# Designing a minibinder for a lysine-rich surface of a MepB family protein

The site on this MepB family protein from Facklamia posed a problem of mixed chemistry. Its strands and loops placed aromatic rings and a methionine among polar groups and numerous lysines. Covering nonpolar surface is generally favorable, but stripping water from neighboring charges and backbone groups is costly unless they find new partners.

Target sequence: MLVIKSKQMIMTYLKINDWLNEVENIEFENQNSEYEGCSFIYKDALYRARMAKITPKKKGAFVAIWQKGKNGKNEPFSVSDSNERLLIGVREENQTGIFDFPVHILENKGLYKSSRFKGKMGFRLYPSWVDELNETAKKSQKWQNDYFTQLSNE

Starting minibinder, 63 residues: MISVIEFVYIHIDDPPDEFKRLFSEQGFTLEQQLAILEDLLGPESDRDPQEKRLIEIYRKAVQ

This is the structural model for those sequences.
């Protein structure tokens, strides 16, 4: 039926921030098409974009942040540019939003691979509209909320 | 090609050795598979008995 496209959420986010005319080199990822991945350049910074998926019977969403390496094995993302950002769209029923994470936050949280951390293949996201979370999830939601923009509440 | 979420929920009732084999064929190490499962299935309090059993099997295998 209707498939919600990461393109639509990303373009809405770019329009809200008045960035549409400054975006360059939009490329869609073949290897992670299930997560509707793409990338683009804005003011010389690389943006990677993904759609998270709502997890059945669990609060929040889950997003993949892995890629195929040269040897065909999966590997976490690593920091290659200090200005890189990760955009993650989330849709739950009529509510949509986007997370915009600077890479230094991802590194500090151990989500991206670095000299300090192995990195992760995915992690859970808690949009601001998710209620009744346990303490661990509330802590995650709290820091993630600093990077979250709700798109569809209006 | 199916997402990790779909893979887990389609195969969670398979024998654990089959689950591990199929997941490994997607290019993940056992350590990566465990980390994915722990994040995807949520904290221990949110897991049903089958999910708890699967996590325990992985924790032993990664040791």
């Amino acid at each position: 039926m209707l498939v919600i496209k990461s393109k639509q959420m990303i373009m809405t986010y770019l329009k809200i921030n008045d960035w549409l005319n400054e975006v360059e080199n939009i490329e869609f990822e073949n290897q992670n098409s299930e997560y509707e991945g793409c990338s683009f350049i804005y003011k010389d910074a690389l943006y990677r974009a993904r759609m998270a998926k709502i997890t059945p019977k669990k609060k929040g969403a889950f997003v993949a942040i892995w890629q195929k390496g040269k040897n065909g094995k999966n590997e976490p993302f690593s920091v290659s540019d200090s200005n890189e950002r990760l955009l993650i769209g989330v849709r739950e029923e009529n509510q949509t939003g986007i997370f915009d994470f600077p890479v230094h936050i991802l590194e500090n949280k151990g989500l991206y691979k670095s000299s300090r951390f192995k990195g992760k293949m995915g992690f859970r996201l808690y949009p601001s509209w998710v209620d009744e979370l346990n303490e661990t999830a509330k802590k995650s939601q709290k820091w993630q909320n600093d990077y979250f923009t709700q798109l569809s509440n209006e | 090609m199916i997402s990790v979420i779909e893979f887990v929920y389609i195969h969670i009732d398979d024998p654990p050795d089959e689950f591990k084999r199929l997941f490994s064929e997607q290019g993940f190490t056992l350590e990566q598979q465990l980390a994915i499962l722990e994040d995807l299935l949520g904290p221990e309090s949110d897991r049903d008995p089958q999910e708890k059993r699967l996590i325990e099997i992985y924790r032993k295998a990664v040791q």

All structures and effects on binding came from evaluating computer-built interfaces, not from measurement. Each mutant was made from the best design so far, the incumbent, and compared with it. Mutations always refer to the binder.

## 1. L41Q, G42E and D46S

Binder Leu41 packed against target Lys58, which also hydrogen-bonded to the backbones of Leu41 and Asp46. Gly42 grazed target Arg124. Predicted binding was about the same, so the incumbent stayed. In a shifted pose, Glu42 lay against Arg124 and Ser46 bonded to Lys58, but binder Ser3 and Ile5 lost packing. Gains and losses may have cancelled.

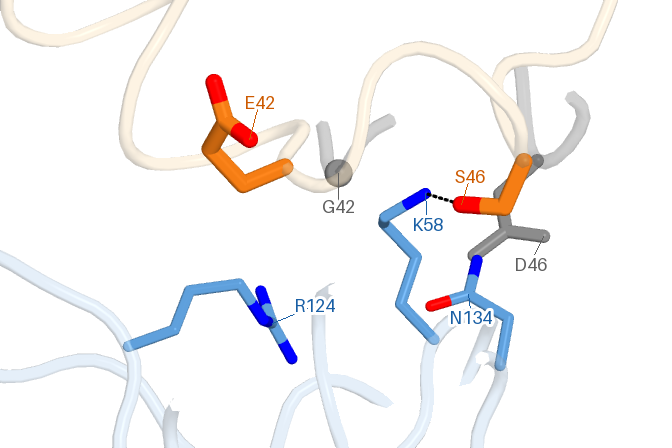
D46S and G42E near target Lys58, Arg124 and Asn134, with old side chains gray, new ones orange and target residues blue. In every panel, a dashed line is a polar contact in that particular model; the description keeps to bonds found in a majority of the models.

## 2. V4W, Y9I and L40E

In binder helix 1, Val4 brushed target Tyr35 and Tyr9 rested on target Pro56. Leu40, in helix 3, covered target Phe62 and bonded through its backbone to target Arg124. The mutant was predicted to bind far worse, and no reliable pose emerged. A carboxylate beside Phe62 was a plausible cause, although that mutation was not isolated.

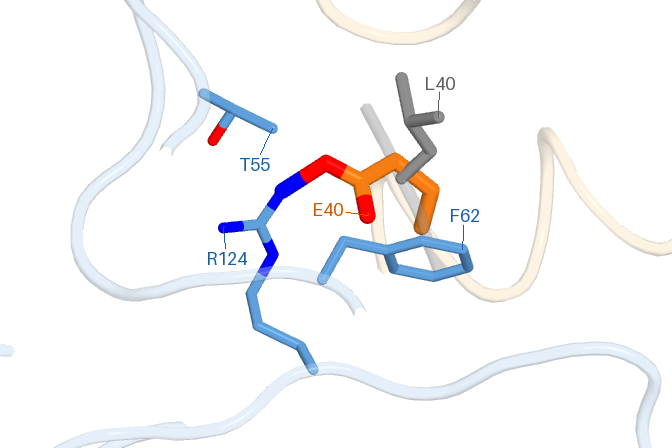
L40E beside target Thr55, Phe62 and Arg124.

## 3. Y9V and L41F

Binder Tyr9 and Leu41 lay against Pro56 and Lys58 of a target loop. Replacing both left predicted binding essentially unchanged. Val9 scarcely reached Pro56, while Phe41 kept only the backbone hydrogen bond to Lys58, suggesting that the original side-chain packing was dispensable.

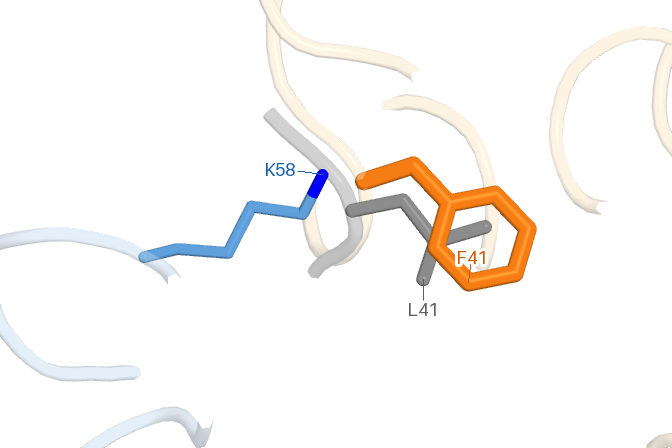
L41F beside target Lys58.

## 4. Y9E and S45G

Binder Tyr9 covered target Pro56, and Ser45, in a binder loop, skimmed target Asn134. This mutant was predicted to bind about as well as the incumbent. Glu9 hardly met Pro56 and Gly45 had no lasting contact, while binder Pro43 settled against Asn134. Again the ring at position 9 seemed optional.

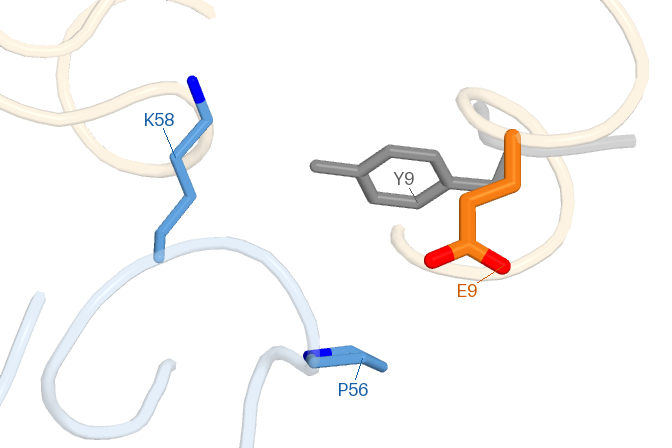
Y9E near target Pro56 and Lys58.

## 5. A35E, L40E and D48N

Binder Ala35 and Asp48 had no stable partners on the target, whereas Leu40 engaged target Phe62 and Arg124. Predicted binding was far worse, and the binder could not be placed with confidence. The recurrence of L40E strengthened the suspicion that charge did not suit this position, without clearing the other mutations.

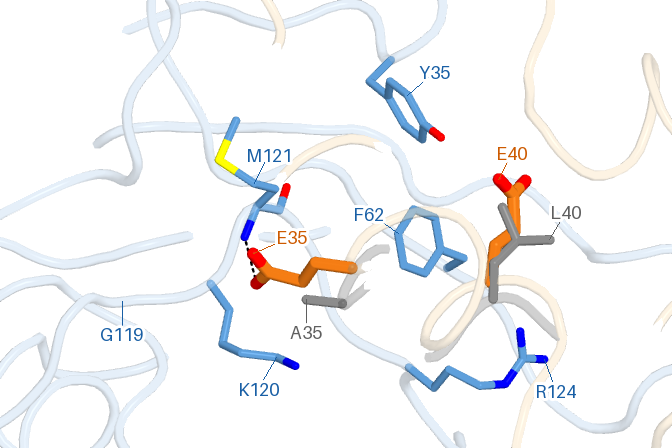
L40E and A35E with target Phe62, Lys120, Met121 and Arg124.

## 6. Q32H, D39H and L41R

Along binder helix 3, Gln32 bonded to the backbone of target Asn74 and touched target Met121. Asp39 met target Phe62 and formed a salt bridge with target Lys120, and Leu41 contacted target Lys58. The mutant was predicted to bind far worse. No dependable pose resulted, but removing an acid and adding arginine near lysines may have been electrostatically costly.

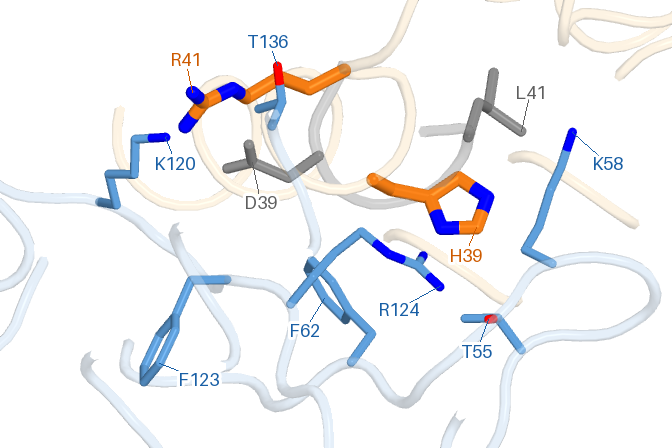
D39H and L41R, laid onto the earlier design's pose, near target Lys58, Phe62 and Lys120.

## 7. G27Y and S45T

Gly27, in the loop after binder helix 2, made backbone hydrogen bonds with target Asn74, and Ser45 grazed target Asn134. The pair made predicted binding worse. Tyr27 kept only the backbone-to-backbone bond, binder Gln26 lost its bond to Asn74, and binder Glu31 lost its salt bridge to target Lys118. Glycine may have allowed a loop shape that tyrosine strained.

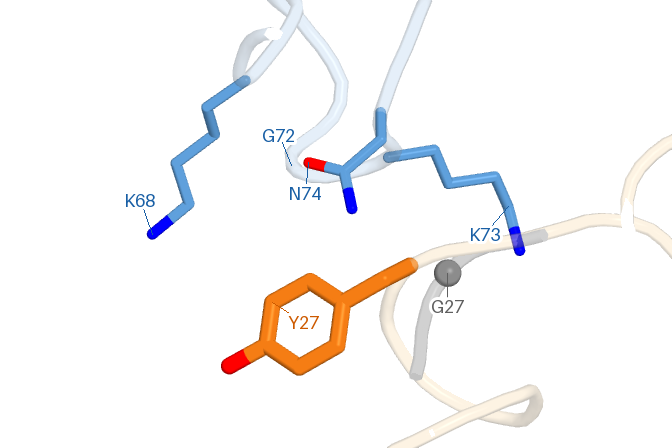
G27Y among target Lys68, Gly72, Lys73 and Asn74.

## 8. I5M and Q32V

Binder Ile5 nestled among target Lys53, Pro56 and Phe62, while Gln32 spanned target Asn74 and Met121. This mutant was predicted to bind worse. The pose moved, leaving Met5 without a steady partner and Val32 only faintly in contact. Valine's side chain cannot hydrogen-bond, but lost packing at position 5 could equally have been responsible.

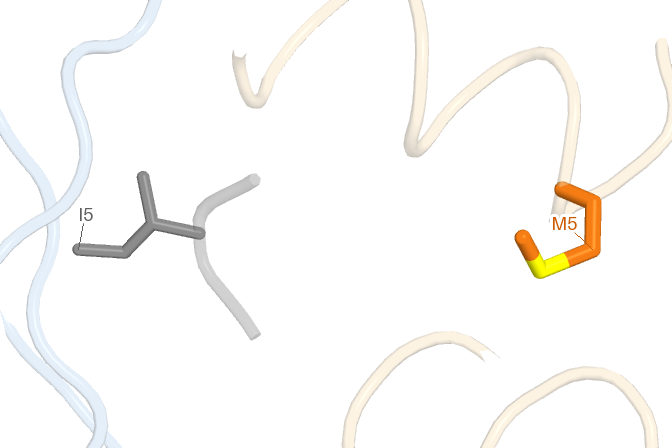
I5M, with the old binder laid onto the new pose and no target residue close enough to draw.

## 9. A35D

Ala35, in binder helix 3, made no persistent contact with the target. With aspartate there, the design was predicted to bind better and became the incumbent. Asp35 packed against target Lys120 and Met121, formed a salt bridge with the lysine and hydrogen-bonded to the methionine's backbone. A short carboxylate apparently reached polar partners that a methyl group could not use.

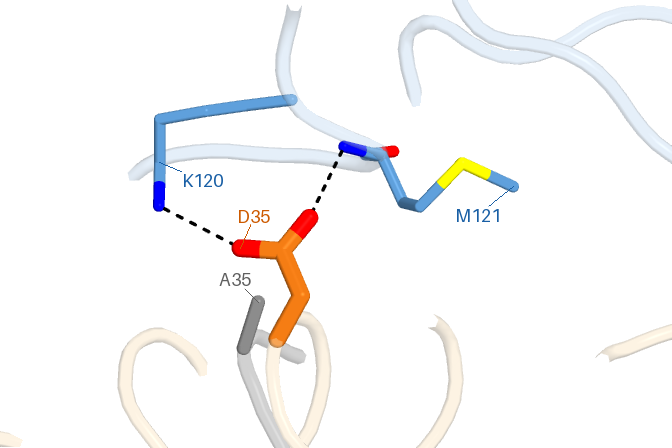
A35D beside target Lys120 and Met121.

## 10. F28V, E31Y and R47D

Binder Phe28 lay against target Trp66, Asn74 and Met121. Glu31 paired with target Lys118, and Arg47 brushed target Lys58. Binding was predicted to be far worse. In an altered pose, Val28 merely grazed Asn74, Tyr31 leaned on Lys118 and Asp47 bonded to target Asn134. These probably failed to repay the lost aromatic packing and salt bridge.

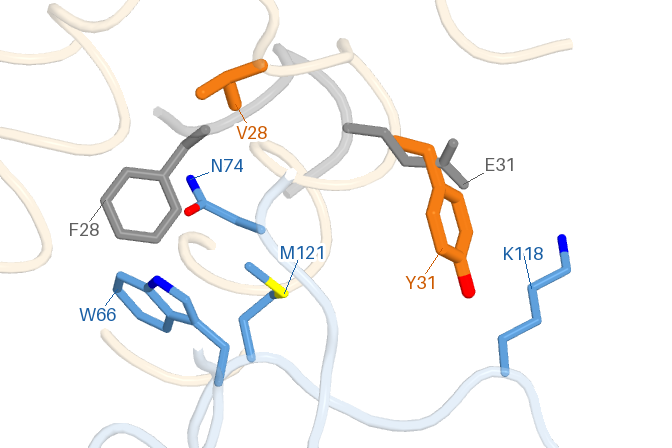
F28V and E31Y with target Trp66, Asn74, Lys118 and Met121.

## 11. S3T and Q32F

Binder Ser3 touched target Tyr35, and Gln32 held the backbone of target Asn74 while contacting target Met121. The prediction was for far worse binding. Thr3 only skimmed target Glu34. Phe32 packed against target Trp66, Asn74 and Met121, but hydrogen bonds to Asn74 from binder positions 26, 27 and 32 were lost. Added nonpolar contact seemed a poor exchange for that network.

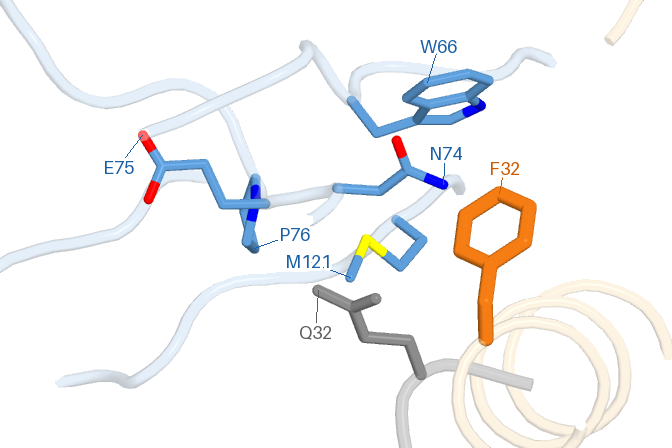
Q32F amid target Trp66, Asn74, Pro76 and Met121.

## 12. L40Y

Binder Leu40 sat on target Phe62, with its backbone bonded to target Arg124. Tyrosine alone made predicted binding worse. It preserved both contacts and reached target Thr55, yet binder Asp35 lost its bridge to target Lys120 and its hold on target Met121, pairing with target Lys118 instead. The larger ring may have nudged helix 3 out of position.

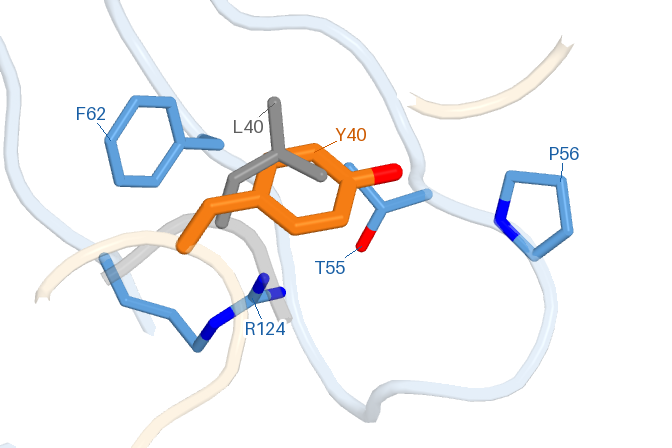
L40Y near target Thr55, Pro56, Phe62 and Arg124.

## 13. M1V and I5V

In the incumbent, Met1 rested on target Glu34, and Ile5 on target Lys53 and Phe62. The mutant was predicted to bind better, and both mutations were carried forward with A35D. Val1 largely withdrew from Glu34, while Val5 kept its predecessor's partners and added target Thr55. The smaller branched side chain may have seated helix 1 more snugly, though either mutation could have contributed.

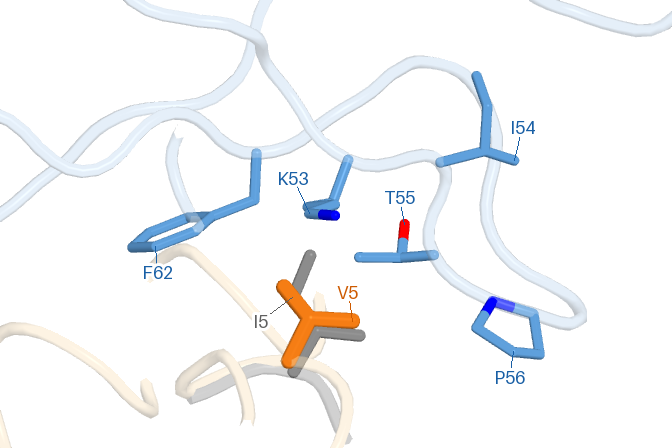
I5V among target Lys53, Thr55, Pro56 and Phe62.

## 14. D35N, D39F and L41A

Binder Asp35 and Asp39 both formed salt bridges with target Lys120. Asp39 also lay along target Phe62, Gly122 and Phe123, and the Leu41 backbone bonded to target Lys58. Together the mutations were predicted to make binding far worse. The backbone bonds survived, but both bridges vanished, the pose shifted and helix 1 lost packing. Removing both charges, or adding bulk at 39, could have explained this.

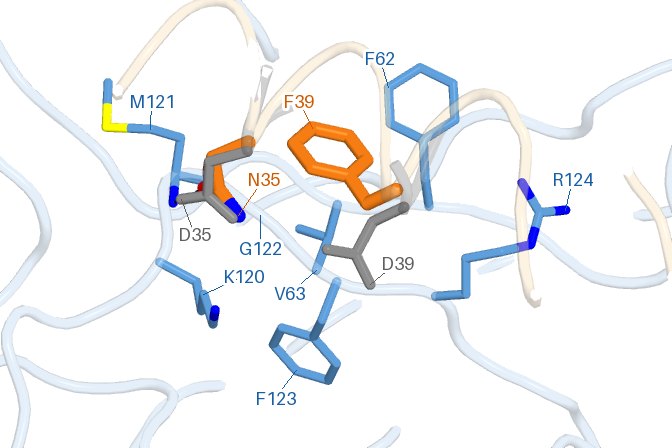
D39F and D35N beside target Phe62 and the stretch from Lys120 to Arg124.

## 15. D39N, L40V and L41Y

Binder Asp39 paired with target Lys120, Leu40 covered target Thr55 and Phe62, and Leu41 offered its backbone to target Lys58. Predicted to bind better, this mutant became the incumbent. Asn39 gave up the salt bridge but kept its packing, Val40 still met Phe62, and all three positions retained their backbone bonds. Binder Gln26 gained a backbone bond to target Lys68. A smaller residue at 40 may have eased the fit, but its share could not be separated.

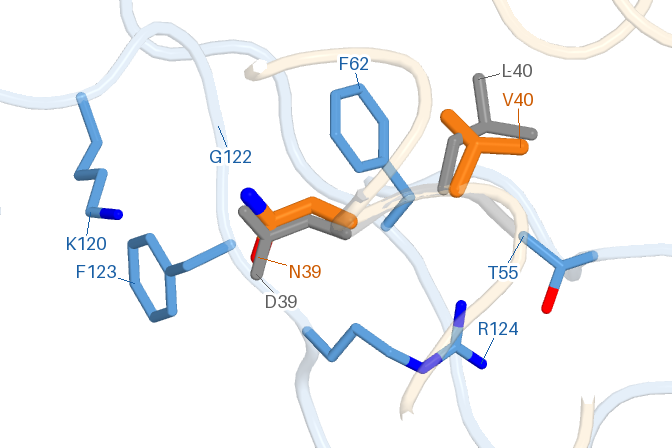
D39N and L40V with target Thr55, Phe62, Lys120 and Arg124.

## 16. Q26A and D48R

The backbone of Gln26, in binder helix 2, bonded to target Lys68 and Asn74, while Asp48 lightly touched target Lys58. Predicted binding became far worse, with no trustworthy pose. Alanine retains those backbone groups, so the contacts gave no clear explanation, although charge reversal near Lys58 was a possibility.

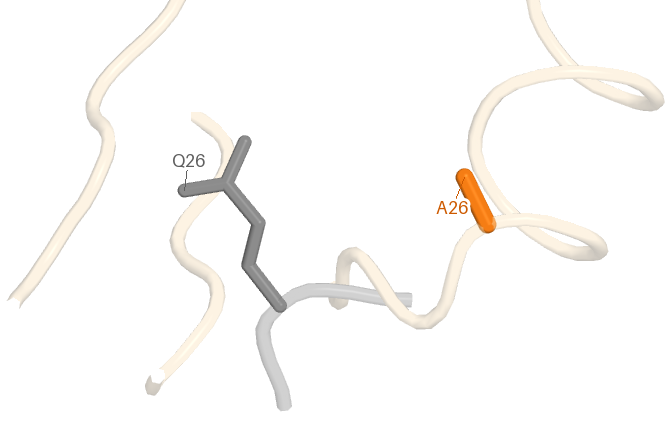
Q26A, laid onto the earlier design's pose, with no target residue close enough to draw.

## 17. Y9F and R47P

Binder Tyr9 now both packed against target Pro56 and bonded to its backbone, and Arg47 grazed target Lys58. The mutant was predicted to bind far worse. Phe9 kept only the packing, and backbone bonds to target Lys68, Asn74 and Arg124 were lost elsewhere. Since Tyr9 had been replaceable earlier, proline may have distorted its loop, though the missing hydroxyl could also have mattered here.

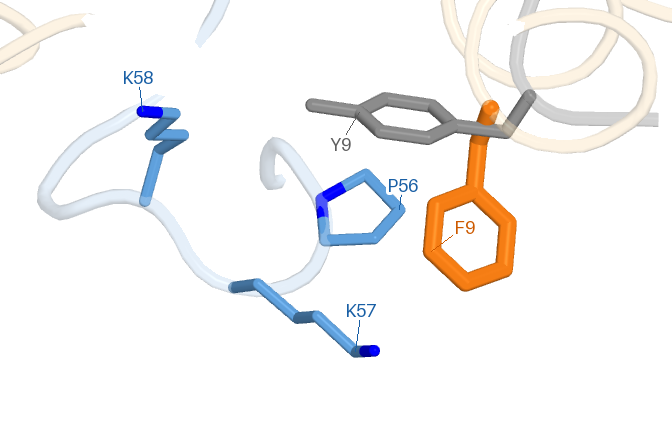
Y9F beside target Pro56, Lys57 and Lys58.

## 18. V5L, D35E and R47Q

Binder Val5 contacted target Lys53, Thr55 and Phe62, Asp35 engaged target Lys120 and Met121, and Arg47 brushed target Lys58. Far worse binding was predicted. Leu5 traded Phe62 for target Pro56, and Glu35 kept the aspartate's contacts. However, binder Val4 left Phe62 and binder Glu31 lost its bridge to target Lys118. The longer side chains at 5 and 35 may have disturbed a close fit.

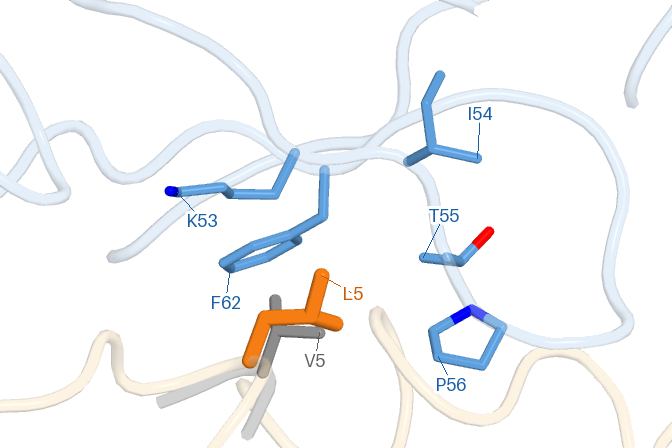
V5L among target Lys53, Thr55, Pro56 and Phe62.

## What the predictions favored

The best design was mutant 15, which carried M1V, I5V, A35D, D39N, L40V and L41Y. It was predicted to bind far better than the starting design, and its interface was modelled with confidence.

Final sequence: VISVVEFVYIHIDDPPDEFKRLFSEQGFTLEQQLDILENVYGPESDRDPQEKRLIEIYRKAVQ

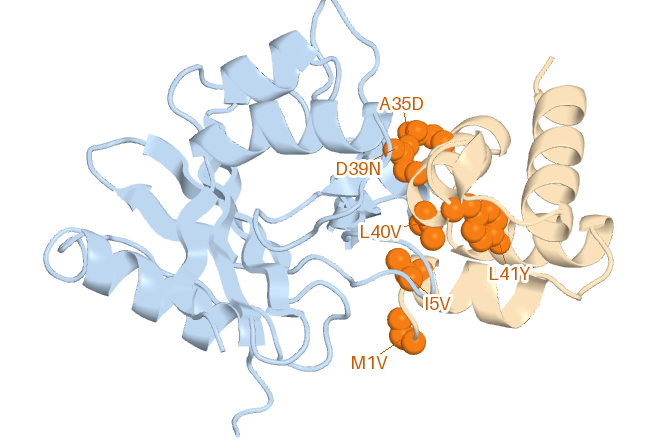
The final complex, with the target pale blue, the binder pale orange and side chains that differ from the start as orange spheres.

Around target Phe62, the predictions favored compact nonpolar side chains, with valines at binder positions 4, 5 and 40. Around target Trp66, Asn74 and Met121, they favored keeping the binder's flexible Gly27, aromatic Phe28 and hydrogen-bonding Gln32, with Glu31 paired to target Lys118.

Aspartate at binder position 35 was the only gain traced to a single mutation. Its bond to the backbone of target Met121 persisted in the final design, whereas its salt bridge did not. Position 39 accepted a short polar residue without needing a charge, and position 41, which held target Lys58 through its backbone, tolerated several side chains.

The predictions argued against tyrosine at binder position 40. Less directly, because other mutations came with them, they disfavored glutamate at 40, rings at 39, longer side chains at 5 or 35, and arginine in place of residues near target Lys58. Overall, they favored close packing by modest side chains that left the hydrogen bonds to target Asn74, Met121 and Arg124 intact.